Fitting a helical minibinder to a DUF961 protein

How can a helix hold on to a surface that mixes oily side chains, charged ones and exposed backbone? Nonpolar groups gain from being covered, while polar groups need new partners for the water they lose. That was the problem at this site on a DUF961 domain-containing protein from Eubacteriales. All structures and outcomes here came from computational prediction, and none was measured in a lab.

Target sequence: MSKLVGFRRFTSKKNGKDYCVAEVVTPFNQRELNAGAVGSKTEQVFMPENQYDLLKTSDIGKELQFDYELSGGRAYLVNVTVK

Starting binder, 94 residues: GPAERRAVSKAIDFLFRLLSELPSGDPEEANRYLALRAALDDESKLPQVARAIRSNPRLYRRMLERLARESGRPGSGVDAREFMRVFNAAVRAQ

In the starting model, the binder's second helix lay against the target's strands, meeting Tyr19, Phe46, Tyr68 and Ala75. Its first helix reached target Asn29, Arg31 and Glu32, and its third touched target Leu70. Each round changed the current lead, the best design so far, and was compared with it.

Round 1. R32L/A35M/D41H was predicted to impair binding severely. On binder helix 2, Arg32 had grazed target Ala75, Ala35 had nestled against target Tyr68 and Ala75, and Asp41 had hydrogen-bonded to target Asn29. The variant could not be placed reliably on the target. Methionine may have been too large for the alanine's space, but no change was tested alone.

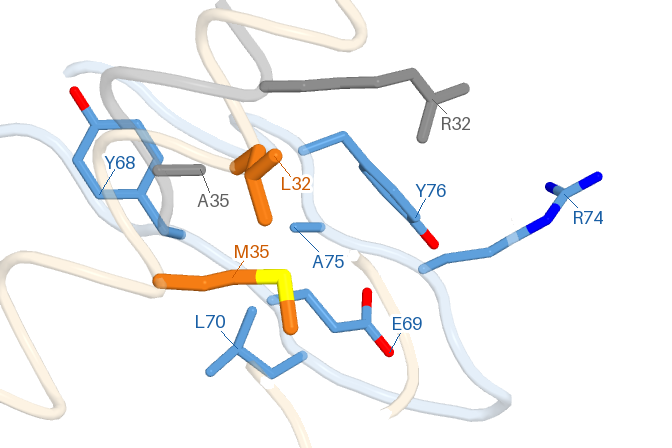
A35M and R32L overlaid on the earlier pose near target Tyr68, Leu70 and Ala75, with old side chains gray, new ones orange and target residues blue. Each close-up shows one of several predicted models, with close polar atoms joined by dashes; the discussion ignores those that don't recur across predictions.

Round 2. With D13W/A35I/L40D, computed binding went down sharply, and no dependable pose emerged. Tryptophan could not keep the salt bridge from Asp13, on binder helix 1, to target Arg31, a residue that binder Leu40 had only brushed. Branched isoleucine added bulk where Ala35 had met target Tyr68 and Ala75. Lost charge pairing and crowding were both plausible causes.

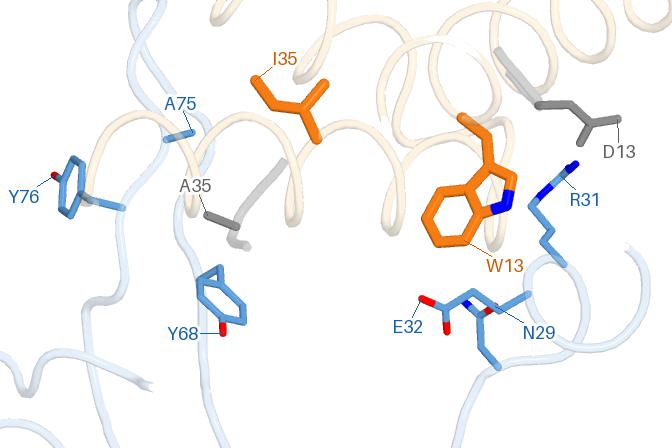
A35I and D13W overlaid on the earlier pose, with target Arg31, Tyr68 and Ala75.

Round 3. L40Q/D41R/E43W sent computed binding far down and left the binder's placement uncertain. Binder Leu40 had lain near target Arg31, and binder Glu43, on helix 3, had lacked a steady partner. Replacing Asp41, the partner of target Asn29, with arginine may have brought positive charge too near target Arg31, though its share of the loss was unknown.

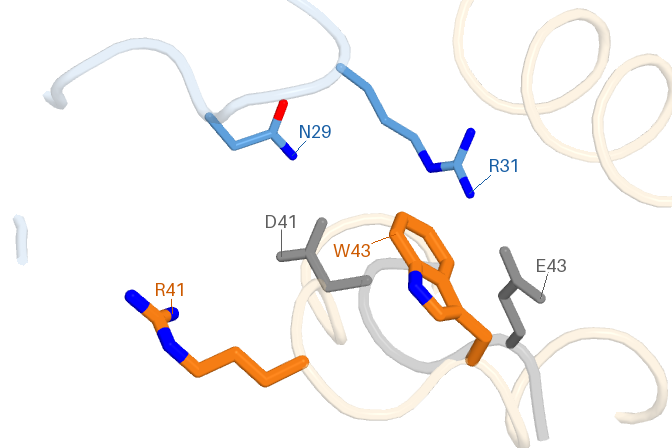
D41R and E43W on the earlier pose, beside target Asn29 and Arg31.

Round 4. L40V/K45V/Q48M was predicted to impair binding greatly, so the starting design remained the current lead. On binder helix 3, Gln48 had rested against target Leu70 and Lys45 had made no lasting contact; Leu40 had skimmed target Arg31. No trustworthy pose remained. Valine fits helices poorly, so the new valines might have unsettled the binder itself.

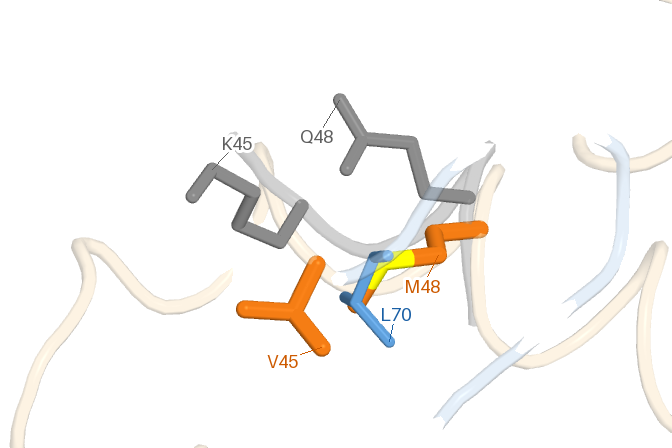
Q48M and K45V on the earlier pose, with target Leu70.

Round 5. A30Q was predicted to improve binding greatly and became the current lead. Ala30, on binder helix 2, had lain against target Phe46. Glutamine kept that contact and added a hydrogen bond to the backbone of target Gln44, while binder Asn31 gained packing against target Leu77. The longer side chain probably suited this spot because its carbons could cover the ring while its amide reached the strand's backbone.

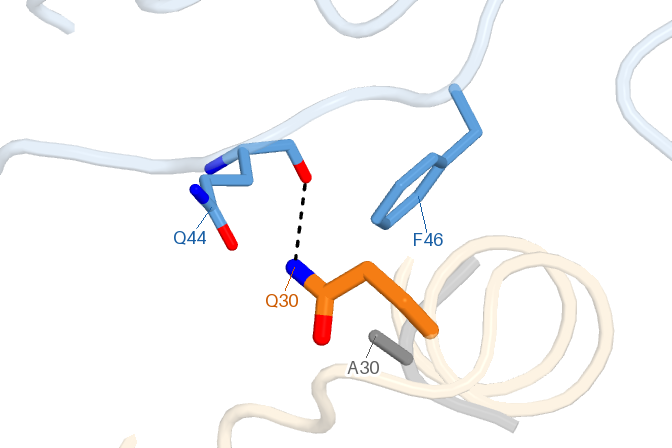
A30Q with target Gln44 and Phe46.

Round 6. Computed binding fell steeply with R32F/R37E/E43D, which had no reliable pose. Binder Arg37 had formed a salt bridge with target Glu43, despite lying near target Lys41. Reversing its charge probably traded that attraction for repulsion. However, the binder's own Glu43 had been paired with target Arg31 in the current lead, so shortening it could also have mattered, as could placing phenylalanine near target Ala75.

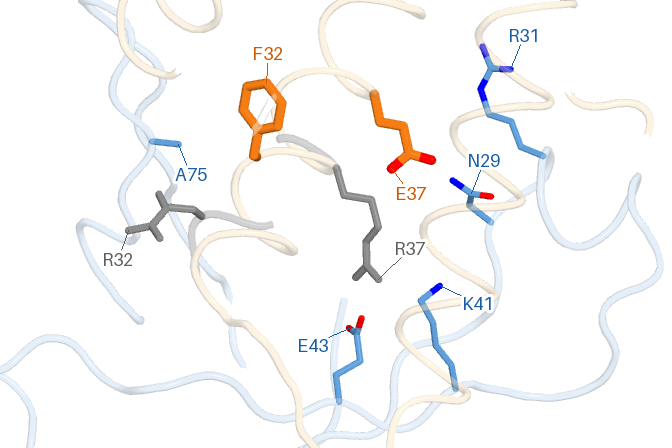
R37E and R32F overlaid on the earlier pose, with target Lys41, Glu43 and Ala75.

Round 7. R32V/L36Q/R37E brought a large drop in computed binding, with no convincing placement. Binder Leu36 had covered target Leu70 and Ala75, a nonpolar patch less suited to glutamine, while Arg32 had only skimmed Ala75. Sharing R37E with the previous round cast suspicion on the charge reversal beside target Glu43, without isolating it.

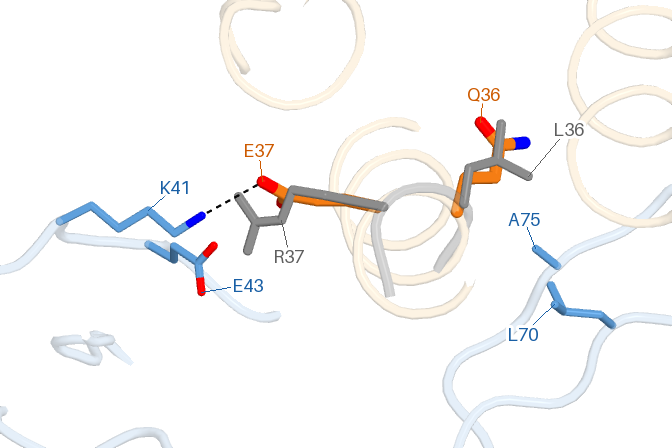
R37E and L36Q with target Lys41, Glu43, Leu70 and Ala75.

Round 8. F16Q was predicted to impair binding. Phe16, on binder helix 1, had spread across target Asn29, Arg31 and Glu32, whereas glutamine made only glancing contact with Asn29 and Arg31. Binder Ser9 gained a hydrogen bond to target Arg31, but binder Asn31 lost its packing against target Leu77. The broad ring seemed useful even among polar residues, whose carbon stems also offer a packing surface.

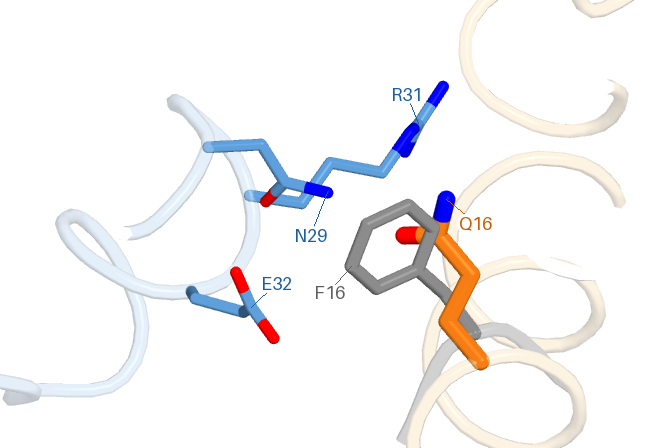
F16Q with target Asn29, Arg31 and Glu32.

Round 9. With F16E/R32E/L34R, computed binding went down. Binder Glu32 gained a salt bridge to target Arg74 and packed against it and Ala75. Binder Arg34 paired with target Glu43 and kept leucine's contact with Val45, but lost that with Tyr68. Binder Glu28 also paired with target Lys17. Meanwhile, Glu16 hardly reached the surface phenylalanine had covered, and contacts with target Leu77 and Gly73 disappeared. The new salt bridges apparently did not repay these losses.

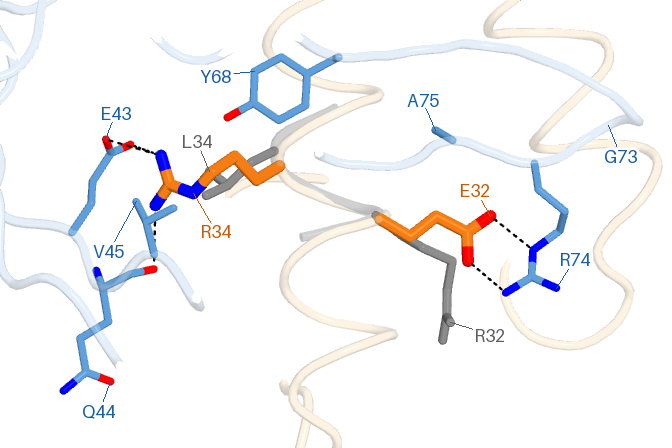
L34R and R32E with target Glu43, Val45, Tyr68, Arg74 and Ala75.

Round 10. G25E left computed binding about the same and was not kept. In this binder loop, glycine and glutamate alike only brushed target Phe46, so the added side chain seemed to find little to do.

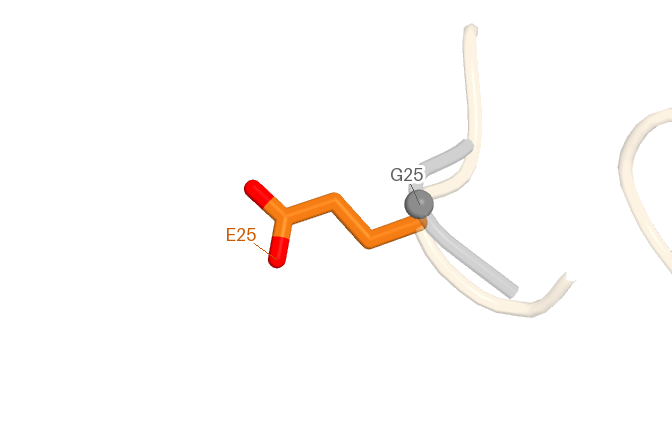
G25E, with no target residue close enough to draw.

Round 11. D26S/R32K/Q48K raised computed binding, and all three changes joined A30Q in the current lead. Their own contacts did not explain the gain: binder loop residue 26 still had no steady partner, Lys32 grazed target Ala75 as arginine had, and Lys48 lay against target Leu70 as glutamine had. Elsewhere, binder Glu28 and Ala39 gained packing against target Tyr19 and Leu70, respectively. Binder Phe16 lost its packing with target Asn29, binder Asn31 that with target Leu77, and binder Glu43 its salt bridge to target Arg31. No single change could be credited.

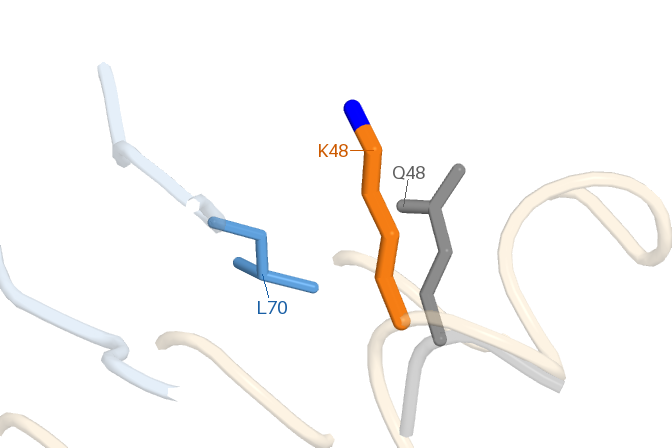
Q48K with target Leu70.

Round 12. L36S was predicted to impair binding severely. Leu36, on binder helix 2, had spanned target Leu70 and Ala75, and with serine there the binder had no settled pose. Because this change stood alone, it showed that the position mattered, probably because a small polar side chain could not cover that oily patch. The loss in round 7, which included glutamine here, fitted this reading.

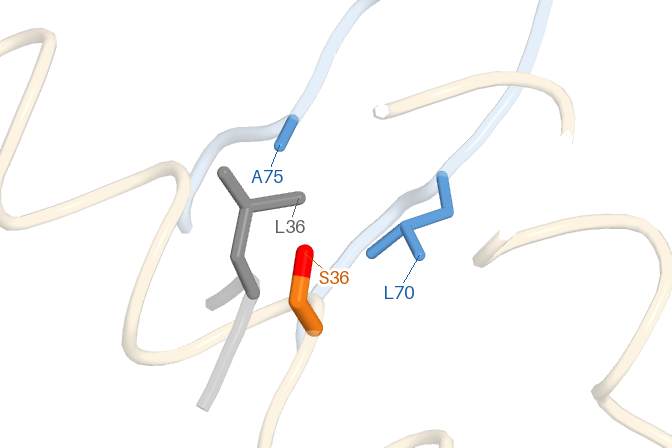
L36S overlaid on the earlier pose, with target Leu70 and Ala75.

Round 13. Computed binding held roughly steady with D41E, and the current lead stayed. Binder Asp41 by now made only faint contact with target Asn29, and the longer glutamate reached it with a hydrogen bond. That bond may have been worth little more than the bonds to water it replaced.

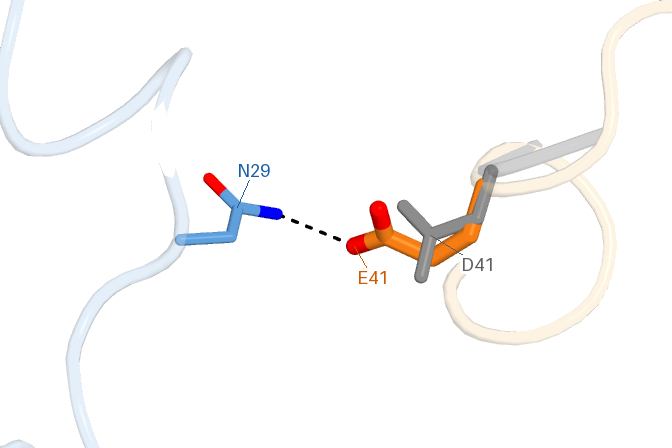
D41E with target Asn29.

Round 14. N31Y drove computed binding far down. Asn31, on binder helix 2, had both packed against target Phe46 and hydrogen-bonded to its backbone. The tyrosine variant could not be positioned with confidence. Its ring was probably too bulky for the space, and its distant hydroxyl was unlikely to reproduce the short amide's bond.

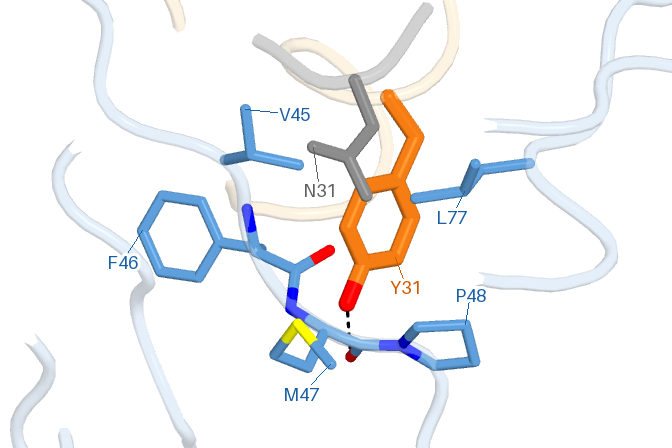
N31Y on the earlier pose, with target Val45, Phe46, Met47, Pro48 and Leu77.

Round 15. S9N/D41E/R62L made no clear difference to computed binding and was set aside. On binder helix 1, Asn9 hydrogen-bonded to target Arg31, which serine had only brushed, and binder Glu41 again bonded to target Asn29. Position 62, on helix 4, had no steady contact before or after. Extra hydrogen bonds in this polar region again seemed to add little.

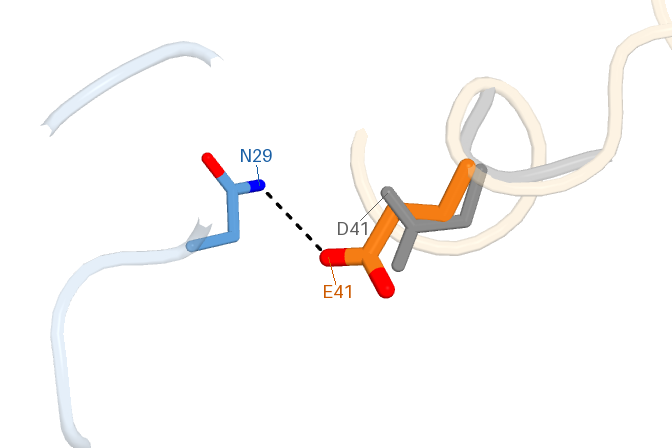
D41E beside target Asn29.

Round 16. After R66N, computed binding was essentially unchanged, and the change was not kept. Neither arginine nor asparagine at this position on binder helix 4 made lasting contact with the target, which probably explained the result.

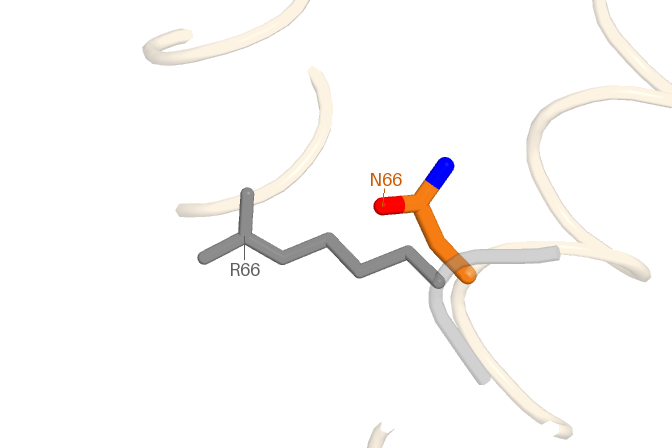
R66N, with no target residue near enough to be shown.

The best design was the one from round 11, carrying D26S/A30Q/R32K/Q48K. It was predicted to bind far better than the start, and its interface was modelled with confidence.

Final sequence: GPAERRAVSKAIDFLFRLLSELPSGSPEEQNKYLALRAALDDESKLPKVARAIRSNPRLYRRMLERLARESGRPGSGVDAREFMRVFNAAVRAQ

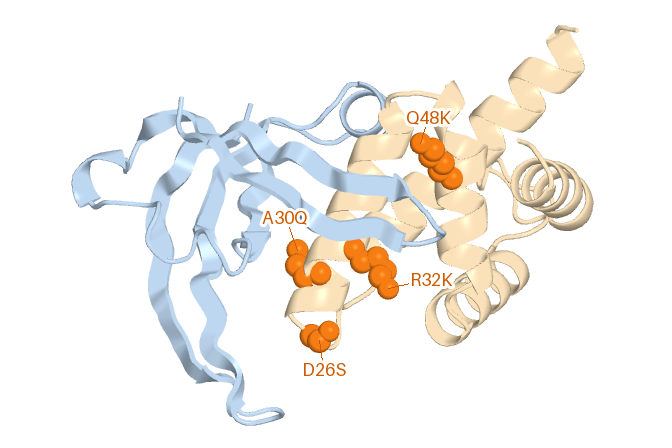
The final complex, with the target pale blue, the binder pale orange and side chains that differ from the start as orange spheres.

For this target, the predictions favored a helix that combined backbone hydrogen bonds with close nonpolar packing. Binder positions 30 and 31 suited amides: glutamine reached the backbone of target Gln44, asparagine that of Phe46, and both lay against Phe46. Position 36 favored leucine over target Leu70 and Ala75, and on helix 1, position 16 favored phenylalanine against target Arg31 and Glu32. Single changes supported each of these preferences.

Less certainly, since the evidence came from combined changes, the predictions favored keeping binder Leu34 against target Val45 and Tyr68, a small Ala35 against target Tyr68 and Ala75, and the salt bridges from binder Asp13 to target Arg31 and binder Arg37 to target Glu43. They argued against a bulky ring at binder position 31 and polar replacements at 16 or 36. Extra hydrogen bonds to target Asn29 and Arg31 brought no clear computed gain, and new salt bridges did not rescue a design that had also given up packing.